Antibody Fv variants against a Mycoplasmatota acyl carrier protein

Target, acyl carrier protein: MEANKLQEIIEKIQNFTKSKVTMDSAFEDLKIDSLSLAEIVFDLEDKYGVTVADEDLMKIKKVKDIEEVFDKTLGK

Starting Fv: VH: QVQLVQSGAEVKKPGASVKVSCKASGYLFIIASMHWVRQAPGQGLEWMGRIELPSGDTKYAPRLQDRVTMTRDTSTSTVYMELSSLRSEDTAVYYCARGRRYNIKYWGQGTTVTVSS VL: DVVMTQSPLSLPVTLGQPASISCKSSQSLVNKYGKNALNWFQQRPGQSPRRLIYWASNLESGVPDRFSGSGSGTDFTLKISRVEAEDVGVYYCMQHLQEPWTFGQGTRLEIK

Predicted structure:
């Protein structure tokens, strides 16, 4: 994933937490609930014009998982 | 393997109400919406509205908002659509469809509602 | 409401020949990120609709690659490179930029 896209993802997530967001951060540790996580993913889907598979969405636990899921969806 | 199974066909008289159910099964723990779309005989598709499954929040098509009510029962994974003050033009196949917001992917089998005097 | 207009409404096609369906919206379907909020659905006789194309040009999993979508703004096209007997049905475009979501009138594809 390009560096500018990665930074955009981190910045979106940063809006939902006071904690410092890194690629290794777990959403549970950031206190980001499933509703907020879904909203983050929905906005990224709209931004990139894609739809993430439900199975991949259910596996997201850490910030880096979002990068992996969107890399897979965007055509690897 | 998301499946949506709808209740059976209904025959109603004008002025009555109908309540159609849609039971979901499969992997549906993600925030999702249930949409209702109907199709009159020989006609195209009409979006009726949606219900957000976690919150119960609804949005209805303006043409129907005075007559339609959507509810959900999270314990049974079932959504209901009720249409009141039925008219003959409400004769249609009613579909539930599930997706995340606007990305509808999974459709029920359809429920035929016939309104006749 | 965004009005969606399809043409043609009836499309008889010889097996193995290409088919093309047009969809035009009464206003731009480009979202704030520059992406087109337009899906295509197929409804085979006696079946529920199924999604073929999402975000104007992305092919749904399990849909044959003879289907493709293109266009942007207000003008969109669904193409079938070689029509097969299983392609008989009605094709709908749908905009999801704003509620109420609206569908085109449908294009009935038949084998002649």

The site comprised an acidic helical surface (E39, D43, E45, D46) around F42, the G49–V52 loop, and D54, with hydrophobic patches at L35/A38 and L57/M58. The starting heavy chain covered F42, nearby carboxylates and the hydrophobic patches, while the light chain lay mainly along D46–T51.

All structures and binding outcomes described here were computed, not measured. Binder residues carry H: (heavy) or L: (light) and are numbered sequentially along each chain; target residues have no prefix. Each variant was built on and compared with the incumbent, the best design up to that point.

1. With L:K35P, binding was predicted to improve. The CDR-L1 lysine had rested against K47, Y48 and G49. Proline kept K47 and G49, and H:F29 gained contact with D54, L57 and M58. Removing a positive charge beside K47 may have helped. This variant became the incumbent.

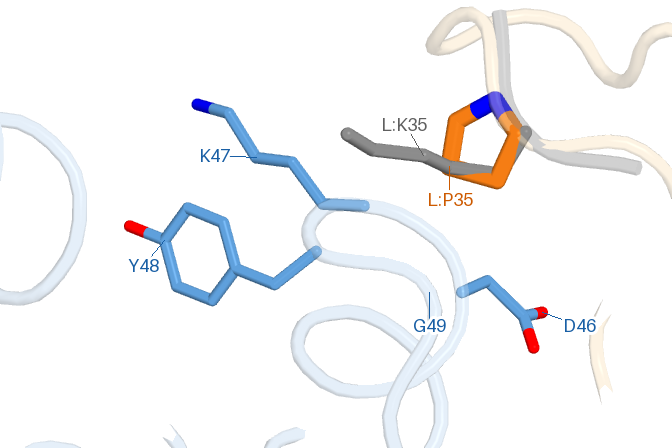
L:K35P near K47, Y48 and G49, with the old side chain gray, the new one orange and target residues blue. Throughout, dashed lines are the polar contacts of just the one model drawn; a bond that most other predictions lack is treated as absent in the text.

2. The binder bearing H:N103R underperformed the incumbent in the predictions. This CDR-H3 position exchanged packing against T51 for salt bridges to E45 and D46, while H:F29 lost D54 and M58. H:R101 already paired with those carboxylates, so another arginine may have competed with it.

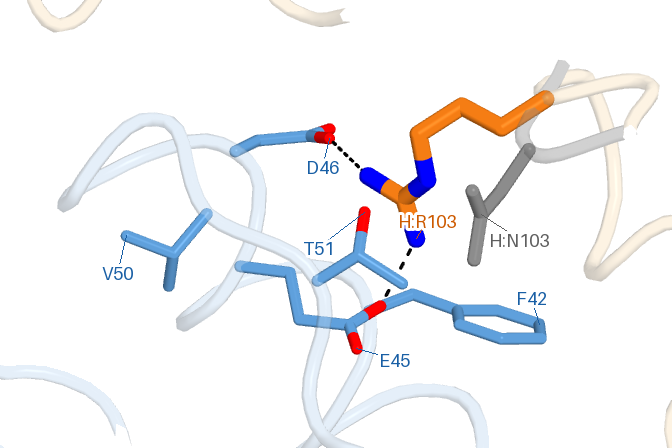
H:N103R near E45, D46 and T51.

3. Where H:Y102L + L:N31I + L:Y33K + L:Y54K was introduced, predicted affinity fell sharply. The original residues had supplied hydrogen bonds to D46 (H:Y102), its backbone (L:N31), and K12 and D43 (L:Y33), while framework residue L:Y54 covered V50 and T51. The variant could not be placed reliably, leaving its contacts unknown.

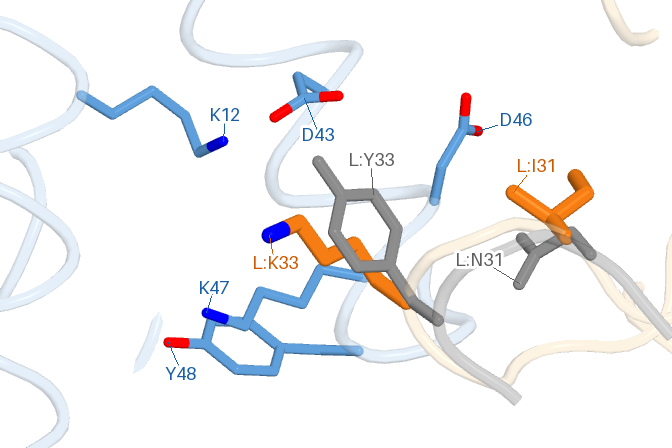
L:Y33K and L:N31I overlaid on the incumbent's pose, near K12, D43 and D46.

4. Predicted affinity for H:E52Y + H:R100K + H:Y102N + H:K105A was compromised. H:K100 kept the salt bridges to E45 and D54 but lost L57, and H:N102 still hydrogen-bonded to D46. H:Y52 only grazed L35 and E39, and H:A105 made no stable contact. H:F29 disengaged while new salt bridges formed elsewhere, so no single cause stood out.

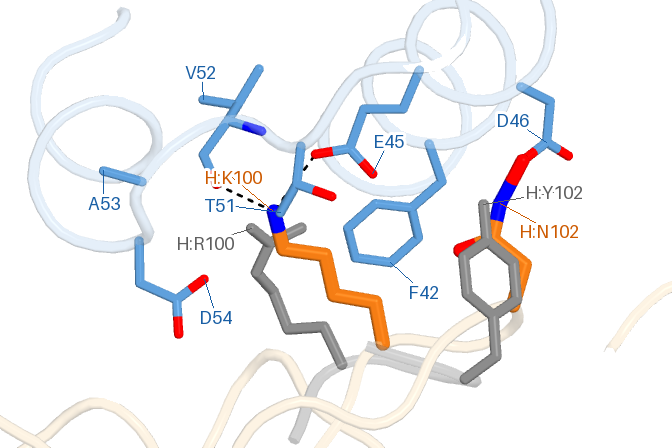
H:R100K and H:Y102N near E45, D46 and D54.

5. With H:R100I, binding was expected to weaken. Isoleucine preserved this CDR-H3 position's packing against F42 and L57, but gave up the salt bridges to E45 and D54 and the hydrogen bond to the V52 backbone. Hydrophobic contact apparently could not replace these polar interactions.

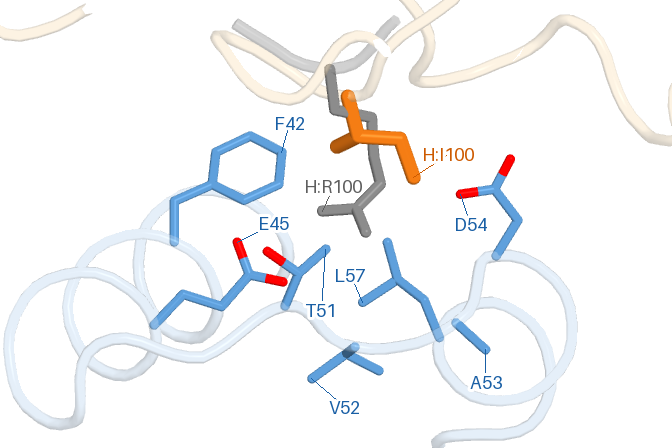
H:R100I near F42, E45, V52 and D54.

6. The binder bearing H:Y27H + H:R100G + H:R101W + L:N31R was predicted to fall far short of the incumbent, and had no dependable pose. The changes replaced residues contacting M58 and the D46 backbone, along with the arginines paired with E45, D46 and D54. Losing those charge pairs plausibly contributed.

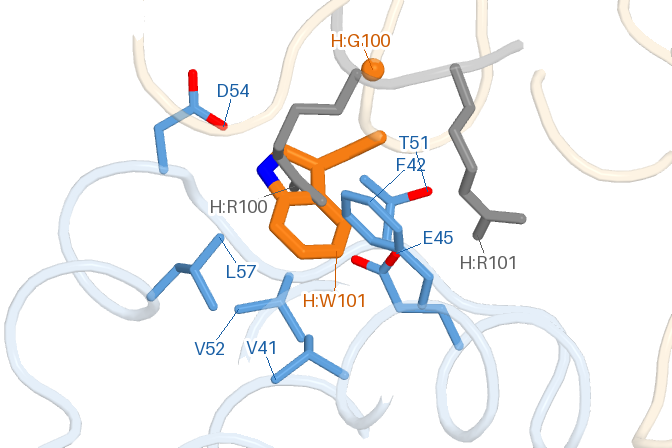
H:R101W and H:R100G overlaid on the incumbent's pose, near F42, E45 and D54.

7. Where H:A32F + H:Y102N + H:K105D + L:L29V was introduced, predicted affinity climbed. In CDR-H1, H:F32 reached F42, which alanine had not. H:N102 retained the hydrogen bond to D46, and the other changed residues had no persistent target contact. H:R98 gained a salt bridge to D54 as H:F29 withdrew. Aromatic packing was a plausible contributor, though not isolated here. All four changes were carried forward.

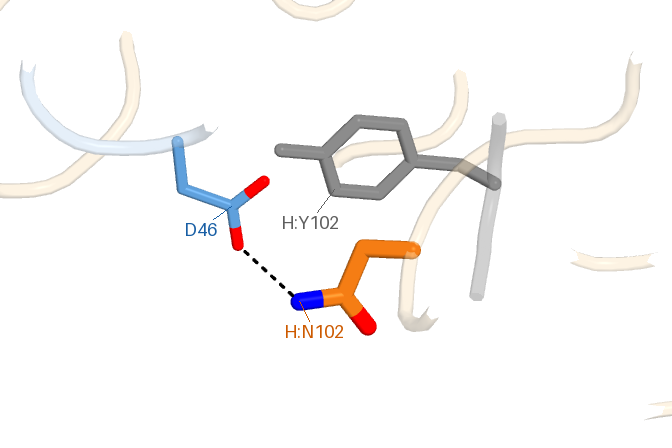
H:Y102N beside D46, with the previous binder overlaid on the new pose.

8. Computed affinity for H:R101Y + L:P35L was reduced. Tyrosine still lay against F42 and D43 but lacked arginine's salt bridges to E39 and D43. Leucine kept K47 and exchanged G49 for Y48. The missing positive charge offered the simplest explanation, although either change could have contributed.

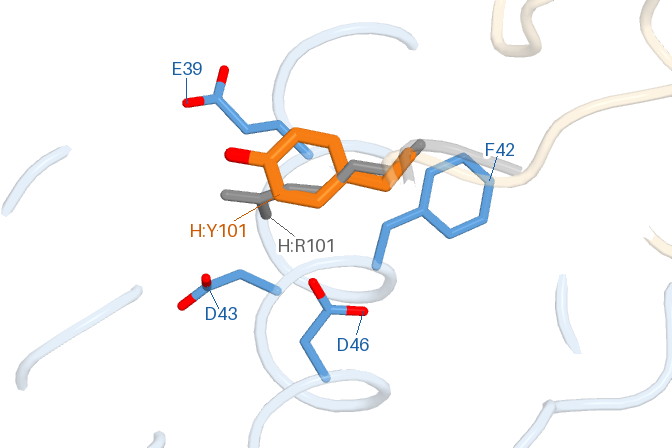
H:R101Y near E39, F42 and D43.

9. With H:L28N + H:I31L + H:F32V + H:R98Y, binding was predicted to suffer. H:N28 still met M58, H:L31 shifted from L35 toward F42, and H:V32 no longer reached F42. H:Y98 made a hydrogen bond to D54 in place of a salt bridge. Both packing and charge pairing may have mattered.

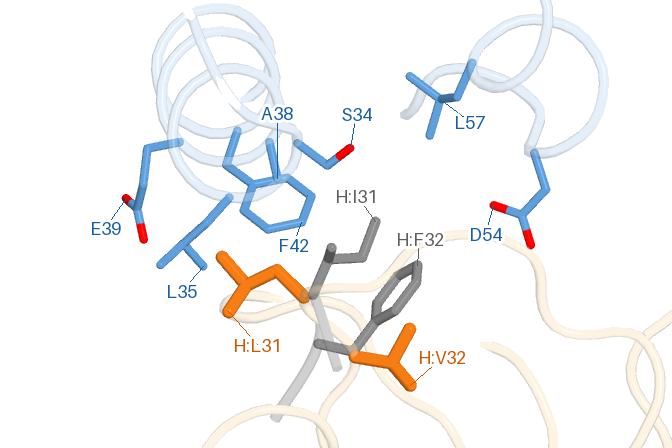
H:I31L and H:F32V near L35, A38 and F42.

10. The binder bearing H:R100G + L:Y54L + L:W55K + L:N58V greatly underperformed the incumbent in the predictions. All the replaced residues had engaged the G49–V52 loop, including the L:Y54 and L:W55 rings and the L:N58 hydrogen bond to the G49 backbone. No reliable complex emerged, so a lost grip on this loop remained an inference.

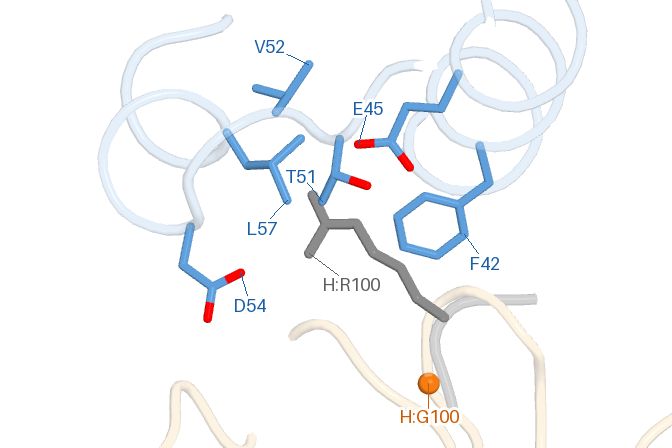
H:R100G near E45, V52 and D54.

11. Where H:I30L + L:N31Y + L:Y33F + L:W55L was introduced, modelled affinity dropped steeply. H:I30 had only brushed L35, whereas L:N31 and L:Y33 had hydrogen-bonded to the D46 backbone and D43, respectively, and L:W55 had covered D46, G49 and V50. This suggested a light-chain cause, but the new pose was too uncertain to interpret.

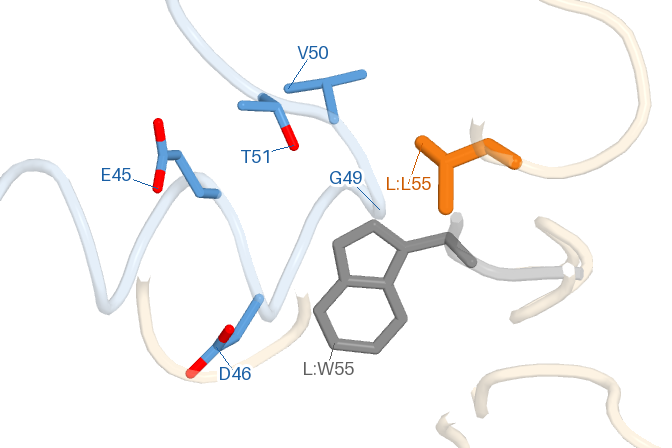
L:W55L near D46, G49 and V50.

12. Predicted affinity for H:Y27K + H:I31Y + H:R100F + L:W55Y was severely compromised. H:F100 kept only F42, forfeiting T51 and the polar links to E45, D54 and V52. H:Y31 left L35 and A38 for S34, while H:F32 lost F42 and H:R101 lost D43. H:K27 stayed peripheral and L:Y55 retained tryptophan's partners, so the damage probably lay in the heavy chain.

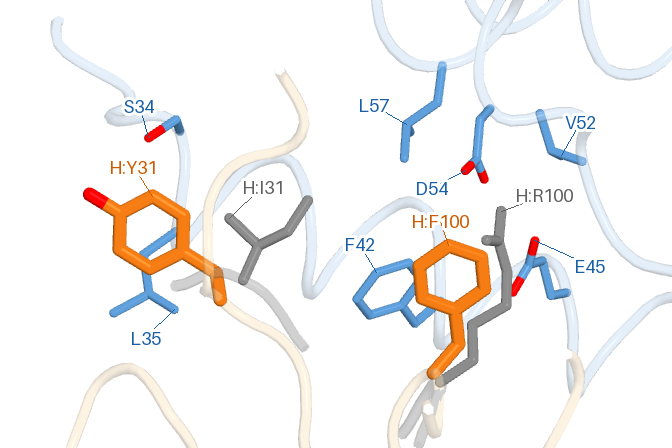
H:R100F and H:I31Y near S34, F42, E45 and D54.

13. With H:L28I, binding was expected to stay about the same. Either side chain rested on M58, consistent with their similar size and hydrophobicity. The incumbent was retained.

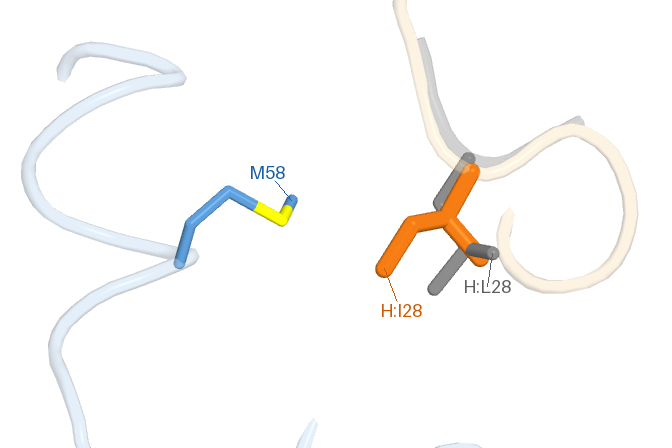
H:L28I beside M58.

14. The binder bearing H:L53I + H:P54G was predicted to outperform the incumbent and replaced it. In CDR-H2, neither residue at H:53 made lasting target contact, and glycine merely skimmed L35, where proline had packed. The contacts did not explain the gain.

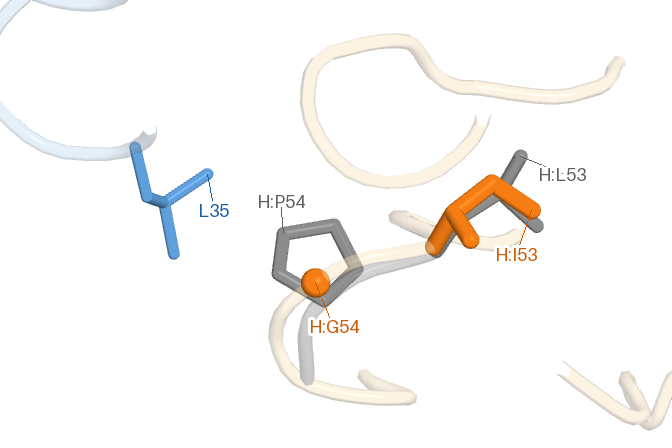
H:P54G and H:L53I near L35.

15. Where H:R100D was introduced, computed affinity plunged. Aspartate still touched F42, but lost the salt bridges and the V52 backbone bond, and set a negative charge near E45. Repulsion probably explained why the penalty exceeded that of neutral isoleucine.

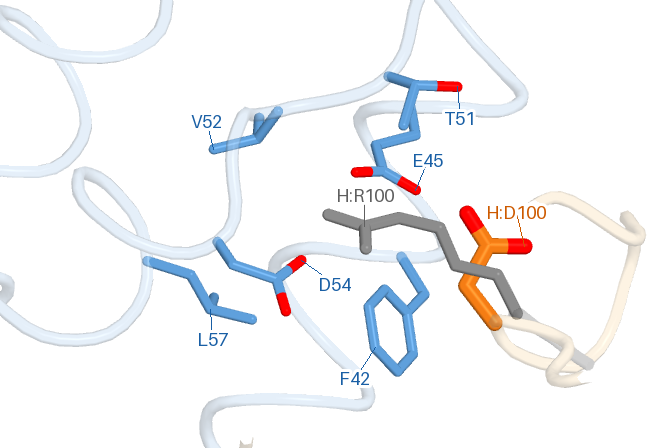
H:R100D near F42, E45 and D54.

16. Modelled affinity for H:F32V was diminished. Valine lost the contact with F42, and H:R100 came away from T51; a new salt bridge from H:R101 to E39 did not compensate. This single change supported a contribution from phenylalanine in variant 7, probably through its longer reach.

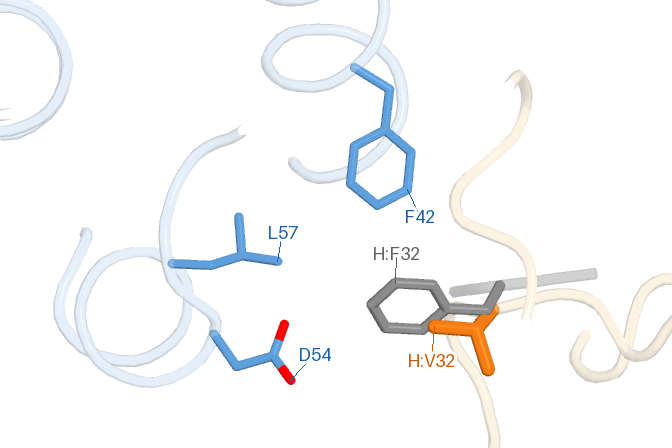
H:F32V near F42, D54 and L57.

17. With L:P35Q, predicted binding was essentially untouched. Glutamine kept K47 and G49, adding contact with Y48 and a hydrogen bond to the K47 backbone. The tie suggested that variant 1 owed more to removing lysine than to proline's rigidity. Proline was retained.

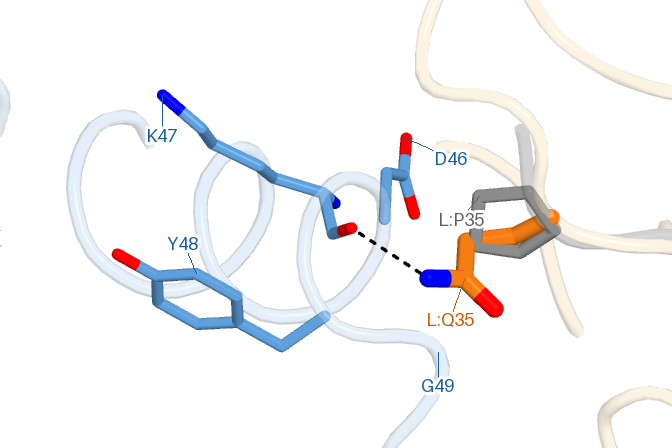
L:P35Q near K47, Y48 and G49.

18. The binder bearing H:I30V + H:R100K performed like the incumbent in the predictions and was not adopted. H:V30 remained at the fringe of L35. H:K100 lost D54 and T51 but kept F42, the E45 salt bridge and the V52 backbone bond, which apparently sufficed in this background.

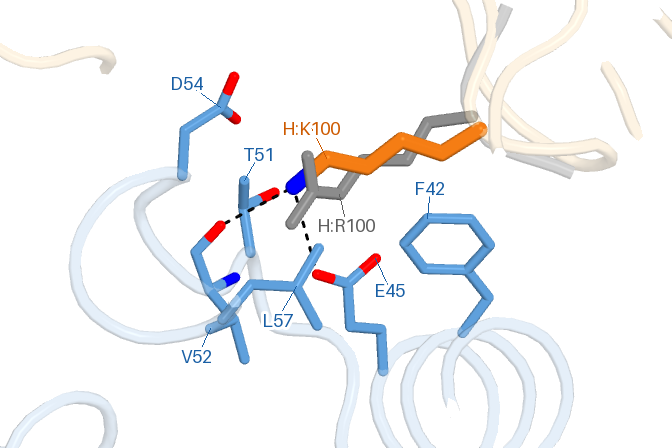
H:R100K near F42, E45 and V52.

The best design overall was variant 14, carrying H:A32F + H:L53I + H:P54G + H:Y102N + H:K105D + L:L29V + L:K35P. It was predicted to bind far better than the start, with moderate confidence in the modelled interface.

Final Fv: VH: QVQLVQSGAEVKKPGASVKVSCKASGYLFIIFSMHWVRQAPGQGLEWMGRIEIGSGDTKYAPRLQDRVTMTRDTSTSTVYMELSSLRSEDTAVYYCARGRRNNIDYWGQGTTVTVSS VL: DVVMTQSPLSLPVTLGQPASISCKSSQSVVNKYGPNALNWFQQRPGQSPRRLIYWASNLESGVPDRFSGSGSGTDFTLKISRVEAEDVGVYYCMQHLQEPWTFGQGTRLEIK

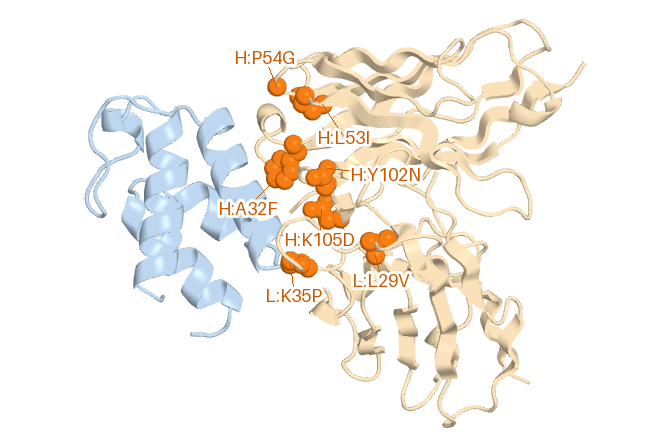
The final complex, with the target pale blue, the binder pale orange and side chains that differ from the start as orange spheres.

The predictions favored long, positively charged CDR-H3 side chains facing the acidic surface. The evidence was clearest for H:R100, which joined E45, D54 and the V52 backbone; lysine was tolerated in one combination, whereas isoleucine and especially aspartate were disfavored. H:R98 paired with D54 and H:R101 with D43 and D46, but an additional arginine at H:103 was detrimental. Around these charges, the preferred design placed an aromatic ring at H:32 against F42, where valine fell short, and aliphatic residues at H:28 and H:31 against M58 and L35/A38.

On the light chain, the predictions favored uncharged proline or glutamine over lysine at L:35, beside K47. They also favored keeping the hydrogen-bonding side chains of L:N31, L:Y33 and L:N58 and the aromatic cover of L:Y54 and L:W55 over the target loop. These residues were changed only in combinations, but every variant that replaced several of them was predicted to bind far worse.